# Fitting a nanobody to a DUF6894 protein

Our target is a DUF6894 domain-containing protein from Bradyrhizobium. The site is a stretch of beta strands and adjoining loops, with both hydrophobic and charged side chains.

Target sequence: MTRYHFWIVDHDRALDAIGRPVGDRDQALVHAKRLAIDLAESGQEYLGKGYAVVVLDDAGIEIHRESIDTAEKSG

The binder is a 117-residue nanobody, numbered sequentially rather than by an antibody scheme.

Starting sequence: EVQLVESGGGLVQPGRSLTLSCAASGFTVSNYLMGWYRQAPGKQRELVAAIGGDATIYADSVKGRFTISRDNAKNSIYLQMNSLRPEDTALYYCAAAGFRNFSPKYWGQGTQVTVSS

The predicted pose of the binder on its target:
Amino acid sequence: MTRYHFWIVDHDRALDAIGRPVGDRDQALVHAKRLAIDLAESGQEYLGKGYAVVVLDDAGIEIHRESIDTAEKSG
Amino acid sequence: EVQLVESGGGLVQPGRSLTLSCAASGFTVSNYLMGWYRQAPGKQRELVAAIGGDATIYADSVKGRFTISRDNAKNSIYLQMNSLRPEDTALYYCAAAGFRNFSPKYWGQGTQVTVSS
Repeated sequence: MTRYHFWIVDHDRALDAIGRPVGDRDQALVHAKRLAIDLAESGQEYLGKGYAVVVLDDAGIEIHRESIDTAEKSG
Repeated sequence: EVQLVESGGGLVQPGRSLTLSCAASGFTVSNYLMGWYRQAPGKQRELVAAIGGDATIYADSVKGRFTISRDNAKNSIYLQMNSLRPEDTALYYCAAAGFRNFSPKYWGQGTQVTVSS
């Protein structure tokens, strides 16, 4: 298990962050996509404001960025 | 001109504390993701702590011992380092990244922390 850090950001600042152990990098990306979808679905207050989920690895390197404005639900 | 100037490093005994400071000029620290990184000789540089807006993160090796903070009035960030261990010995860097890409844009020159008997 490796800890990744999931930041909720807009263009101007970070709004929240949490560290979470997951199995690998691919699982971290899956989690980021699910979180982005959940935020997009939780209300219109997040849409259209440039919000994204940013994934950092344990070295602090950005490995993924998922915009909530382009997140799509499973059909 | 952007500058990040670290200070507060030194030689300390294990179990002691130090506070590192990073004074920024040329930009406003509250508009950036600010972080502390460290690099020991022969090792890769690693993230120690980061602060952006109201959120903070820490490397597992320092969580519970180190605290990052930001003082917007002084345009500075700090790293309070408690319960220091020999493995914390490194050159500590202040860094800044924009929120659109967390890869740091600006780096300081570093301040040396040495933890030794």

All structures and outcomes here are predictions from a structural model, plausible but untested by experiment. Each mutant is built on the current lead, the best design so far, and compared with it.

## The edges of CDR2 and CDR3

Would the binder bind better or worse after G52S in CDR2 and R100Y in CDR3? Worse, by the prediction. In the starting design, Gly52 grazes the target's Trp7 and Ala14, while Arg100 hydrogen-bonds to target His11 and, through its backbone, to target Arg65. The mutant cannot be placed reliably, so we cannot tell which swap is responsible.

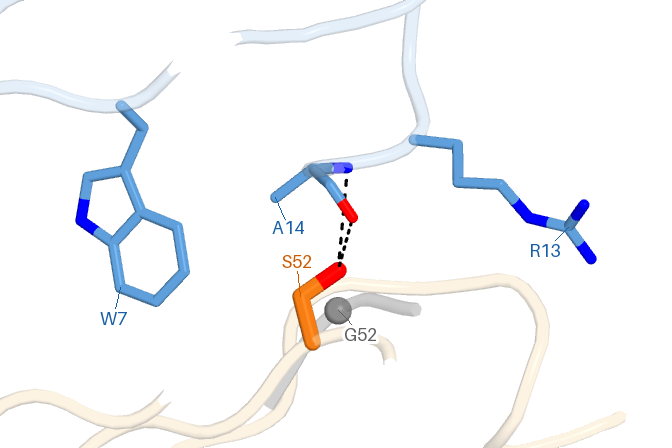
G52S beside target Trp7, Arg13 and Ala14, with the old residue gray, the new one orange and the target's residues blue. Only one of the repeated predictions is pictured each time, with dashes for its possible hydrogen bonds; the text goes by what most predictions agree on, which may be fewer bonds.

Would you keep the CDR3 mutant S103N or drop it? Either way; predicted binding hardly shifts. Ser103 has no lasting contact, whereas the longer asparagine hydrogen-bonds to the backbone of target Glu62. Perhaps that bond only replaces one to water. The starting design remains the current lead.

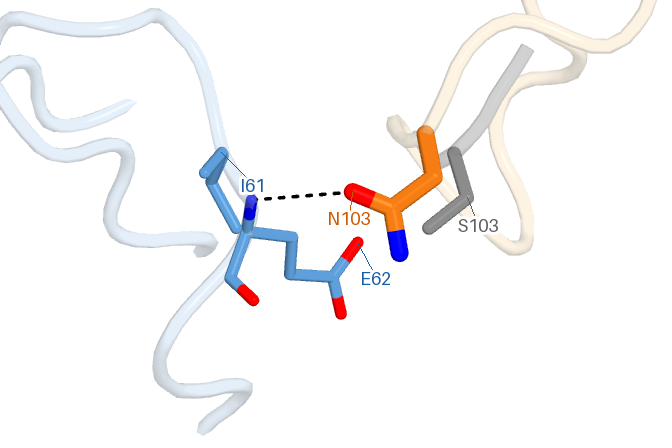
S103N beside target Ile61 and Glu62.

Suppose D54T and T56L enter CDR2: what happens to binding? It is expected to weaken. The binder's Asp54 only brushes target Ala14, and its Thr56 has no steady partner. The swaps remove a charge and add hydrophobic bulk, and no clear pose emerges. Such sparse contacts do not explain the loss.

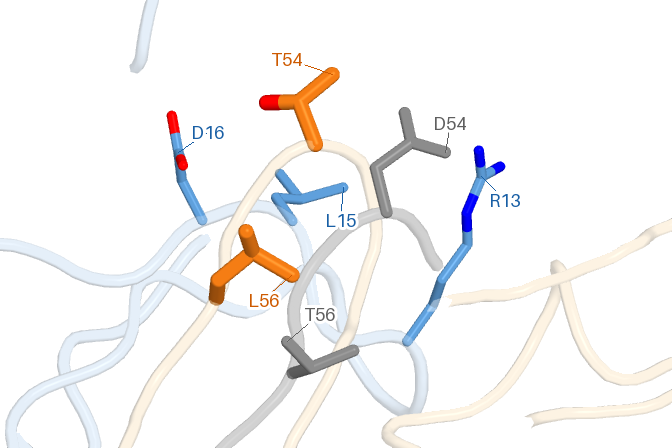
D54T and T56L near target Arg13, Leu15 and Asp16.

## Around the target's His5, Trp7 and His11

Do the CDR2 swaps I57T and A59G damage binding? They don't; predicted binding improves, and this mutant becomes the current lead. Ile57 rests against the target's His5 and Trp7. Threonine keeps that packing and the branched shape, adds a hydrogen bond to His5, and also meets the target's Ala17 and Ile18.

The binder's Ala59 has no steady contact, while Gly59 skims target His5, and framework Leu47 now packs there too. A hydroxyl plausibly suits the histidine, and losing a methyl may allow a closer approach, but neither swap can claim the gain alone.

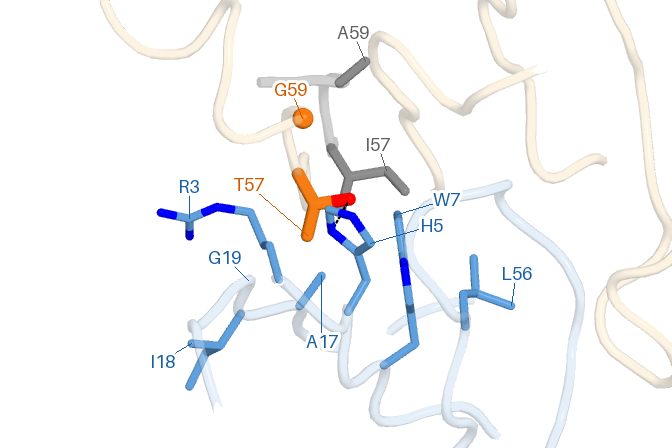
I57T and A59G with target residues including His5, Trp7, Ala17 and Ile18.

Would A55W with G59Q, both in CDR2, hurt the binder's grip? Yes, predicted binding weakens greatly. Ala55 nestles against the target's Trp7, Asp16 and Ala17, and Gly59 lies next to target His5. Both replacements are much larger, and the mutant finds no dependable pose. Crowding at either position is a reasonable inference.

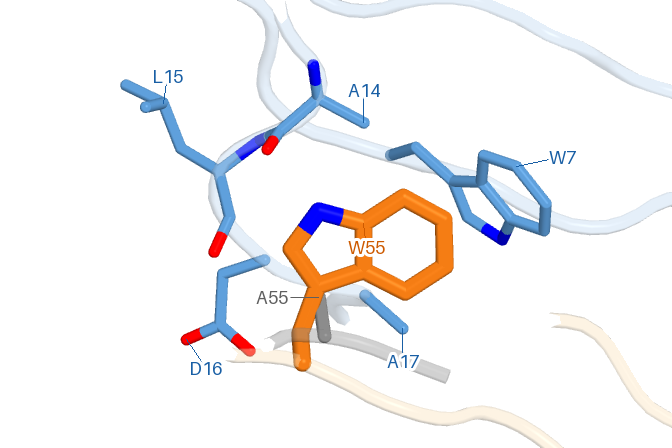
A55W with target residues including Trp7, Asp16 and Ala17.

How would you rate L33V in CDR1 with R100P in CDR3? Very harmful, the model predicts. Leu33 leans on target Trp7, while Arg100 lies against target His11 and bonds through its backbone to target Arg65. Valine has less reach, and proline restricts the backbone and removes its amide hydrogen. Either could matter, but we have no trustworthy pose to check.

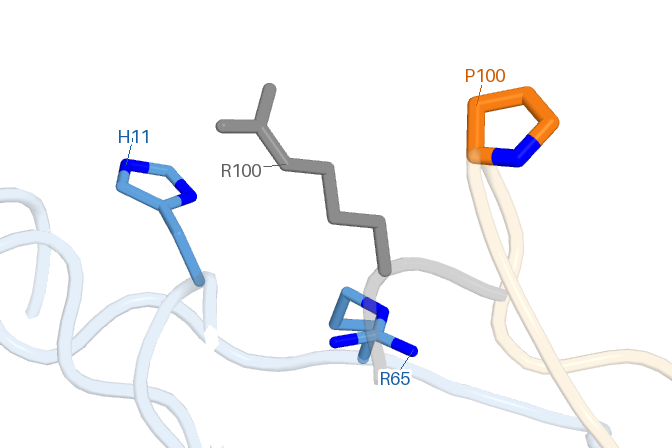
R100P, laid onto the earlier design's pose, beside target His11 and Arg65.

Is binding better or worse after A55R alone? Worse, according to the model. Arginine forms a salt bridge with target Asp16 but gives up alanine's packing against the target's Trp7 and Ala17. The binder's Ala50 loses Trp7 as well. An attractive charge pair apparently fails to repay the loss of a snug fit.

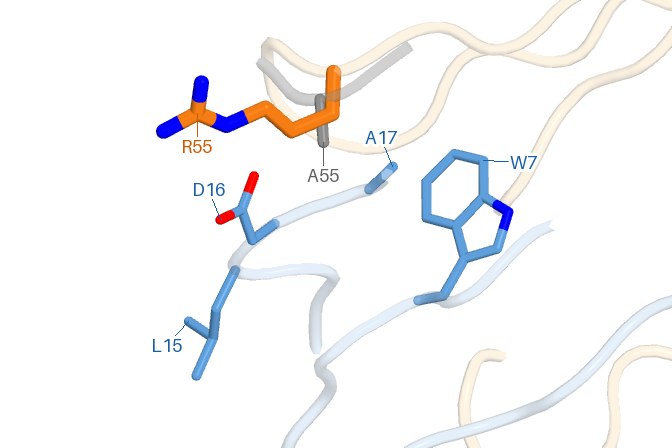
A55R beside target Trp7, Leu15, Asp16 and Ala17.

## The CDR3 contacts and binder position 57

Would you keep a mutant carrying R100E and F102V? Drop it; predicted binding suffers badly. Phe102 covers a largely hydrophobic patch formed by the target's Trp7, Val9, Val54, Leu56 and Glu62. Valine may be too short to fill it, while Glu100 reverses a charge beside the target loop bearing Asp10 and Asp12. With paired swaps and no reliable pose, both remain suspects.

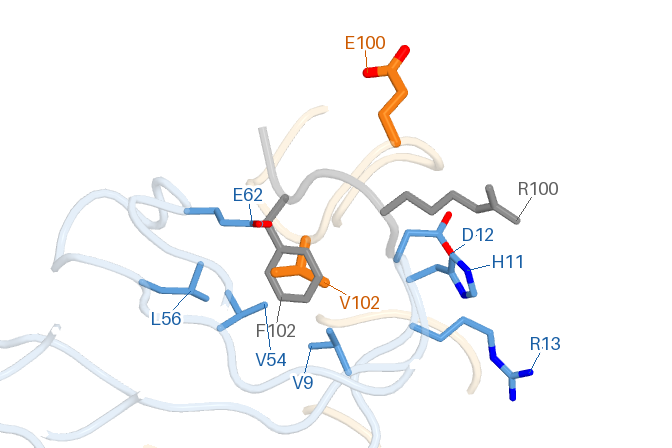
F102V and R100E with target residues including Val9, His11, Val54 and Leu56.

What would happen if we introduced T57Y into CDR2? Predicted binding falls steeply. Thr57 fits among the target's His5, Trp7, Ala17 and Ile18, but with tyrosine the binder has no convincing placement. Both side chains carry a hydroxyl, yet tyrosine holds it beyond a large ring that probably does not fit here.

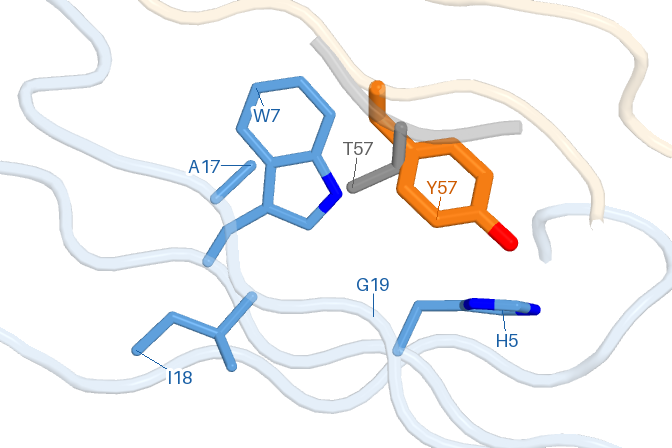
T57Y amid target His5, Trp7, Ala17, Ile18 and Gly19.

Do F99K and R100Q in CDR3 damage binding? They don't; modelled binding holds steady, and the current lead stays. Phe99 lies along the target's Asp12, Arg13 and Ala14, whereas lysine concentrates on Asp12 with a salt bridge. Gln100 loses target His11, and neither position keeps its backbone bond to target Arg65.

Elsewhere, the binder's Leu33 and Gly53 pick up target Ala14, and its Asn101 meets target Glu62. Its Ala50 and Phe102 leave target Trp7, and its Leu47 leaves target Gly60. The gains and losses seem to cancel.

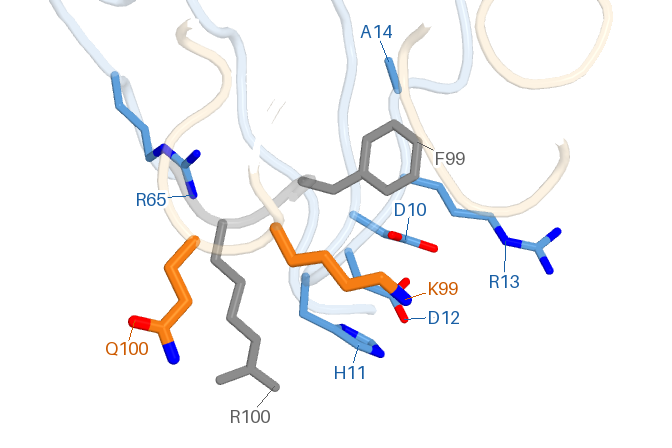
F99K and R100Q with target residues including His11, Asp12 and Arg65.

Would T57F with F99R loosen the binder's hold? Yes, severely, in the prediction. Phenylalanine cannot make Thr57's hydrogen bond to target His5, and arginine replaces the ring lying along the target's Asp12 to Ala14. No firm pose results. The tyrosine mutant makes bulk at 57 a likely cause, though this pair cannot prove it.

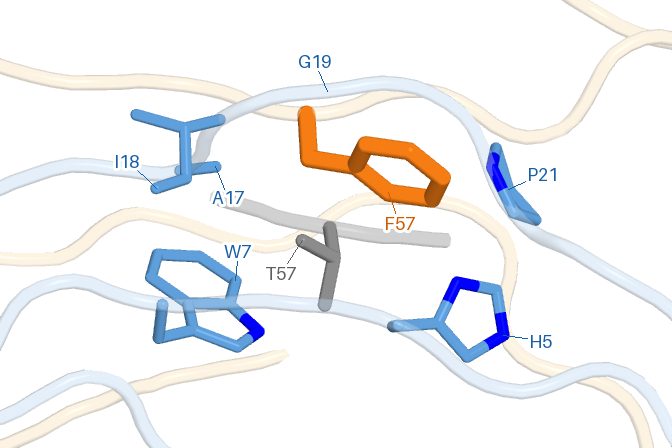
T57F with target residues including His5, Trp7, Ala17 and Ile18.

How does G98T with S103N rate as a change to CDR3? Beneficial, the model predicts, and both swaps join the current lead. Asn103 again makes the bond to the backbone of target Glu62 that serine lacks. Since S103N alone is neutral in the starting design, Thr98 or the combination may be what matters. Neither Gly98 nor Thr98 steadily touches the target, so any benefit there is presumably indirect, perhaps a stiffer loop.

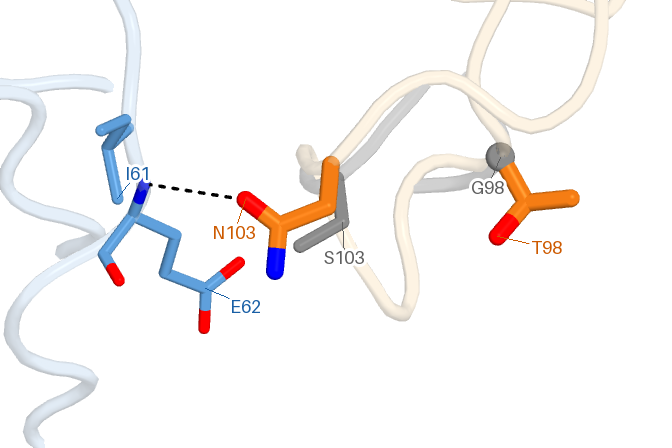
G98T and S103N with target Ile61 and Glu62.

Would the binder fare better or worse with F99N? Far worse, by the prediction. Phe99 spreads across the target's Asp12, Arg13 and Ala14, and the asparagine mutant cannot be positioned with confidence. Lysine, tolerated alongside Gln100, offers a long chain and a salt bridge. Short, neutral asparagine may supply neither that nor the ring's broad surface.

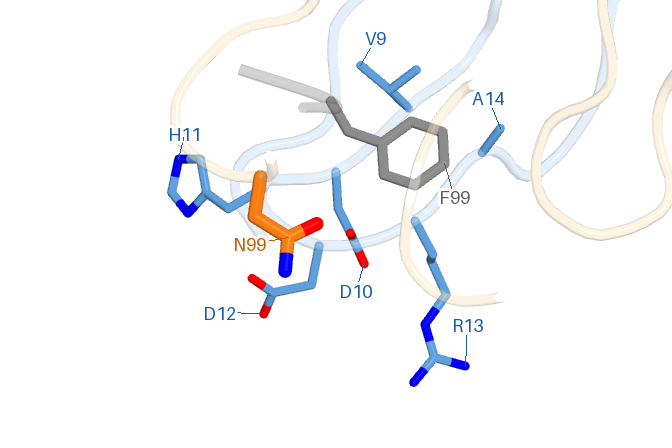
F99N, laid onto the earlier design's pose, beside target Val9 through Ala14.

## Across the target's strands

Would you keep or drop G59L in CDR2? Drop it; computed binding suffers greatly. Gly59 lightly touches the target's Arg3 and His5, whereas leucine just reaches target Asp58. The binder's Leu47 leaves His5 and shifts its backbone bond from target Asp58 to target Ala59, while its Ala55 loses target Ala17. The added bulk seems to push the binder out of position.

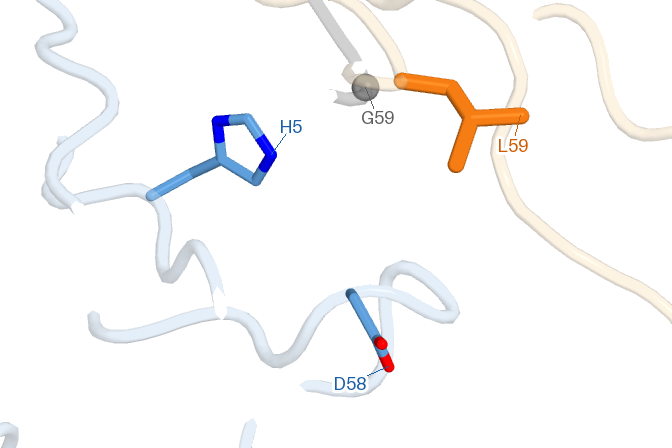
G59L beside target His5 and Asp58.

Suppose we make F102L in CDR3: what becomes of binding? It is predicted to improve, and the swap is carried forward. Leucine retains the target's Trp7, Val54 and Leu56 and the backbone bond to target Glu62. It gives up packing against Glu62 and target Val9, but the binder's Phe99 now reaches Val9. A somewhat smaller hydrophobic side chain may let the loop settle more comfortably.

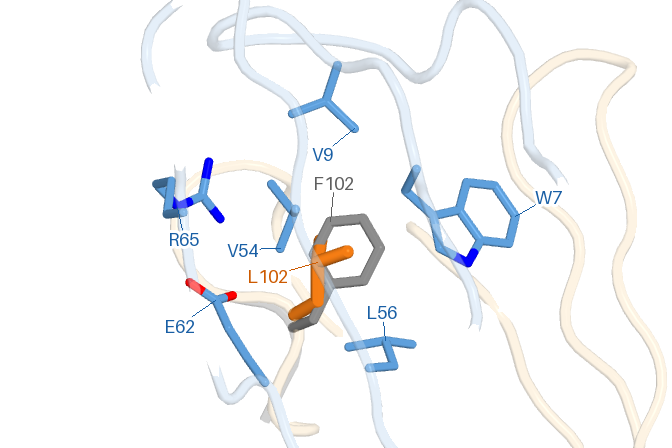
F102L with target residues including Trp7, Val9, Val54 and Leu56.

Does T57R in CDR2 damage binding? It does; predicted binding drops sharply. Arginine still hydrogen-bonds to target His5 and packs against it and target Trp7, but loses the target's Ala17 and Ile18. The binder's Leu47 also parts from His5, and its Ala55 from Trp7 and Ala17. Keeping the hydrogen bond appears insufficient when a long side chain unseats its neighbours.

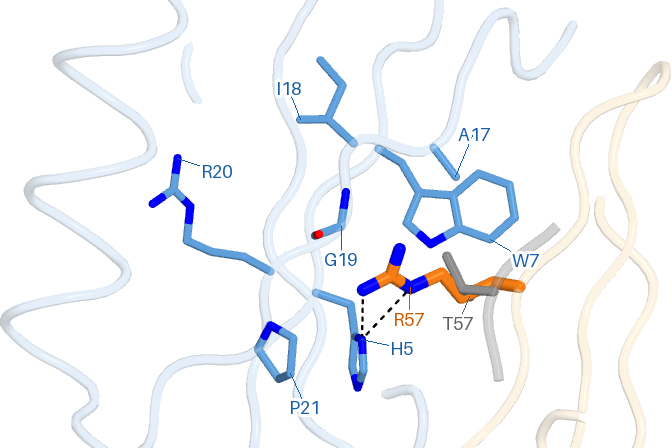
T57R with target residues including His5, Trp7, Ala17 and Ile18.

## The whole interface

The best design overall carries I57T, A59G, G98T, F102L and S103N. It is predicted to bind far better than the start, with a confidently modelled interface.

Final sequence: EVQLVESGGGLVQPGRSLTLSCAASGFTVSNYLMGWYRQAPGKQRELVAAIGGDATTYGDSVKGRFTISRDNAKNSIYLQMNSLRPEDTALYYCAAATFRNLNPKYWGQGTQVTVSS

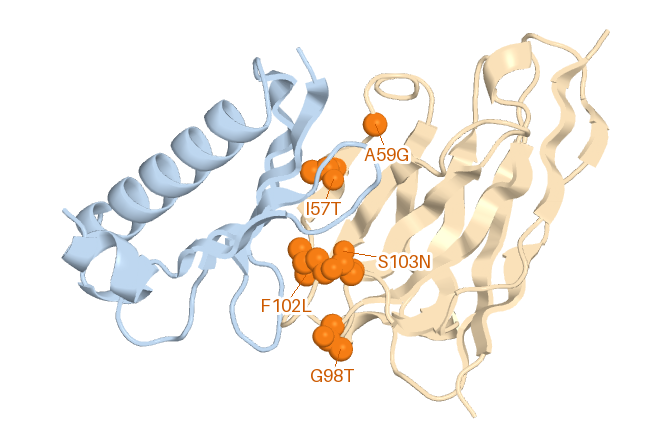
The final complex, with the target pale blue, the binder pale orange and the side chains that differ from the start as orange spheres.

So what does this target want? The predictions favor close packing around its Trp7, supplied by the binder's Leu33, Ala50, Ala55, Thr57 and Leu102. In CDR2 they favor small residues: alanine at 55, glycine at 59, and threonine at 57 to bond with target His5. Alongside these, the binder's Leu47 rests on His5 and its Asp60 pairs with target Arg3.

In CDR3 they favor a medium-sized hydrophobic side chain at 102, Thr98 together with Asn103, and Phe99 and Arg100 along the target's His11 to Ala14 loop, where a lysine and glutamine pair does about as well in an earlier lead. They argue against asparagine at 99 and, most consistently, against bulk at binder positions 55, 57 and 59, even when it offers a salt bridge or preserves a hydrogen bond.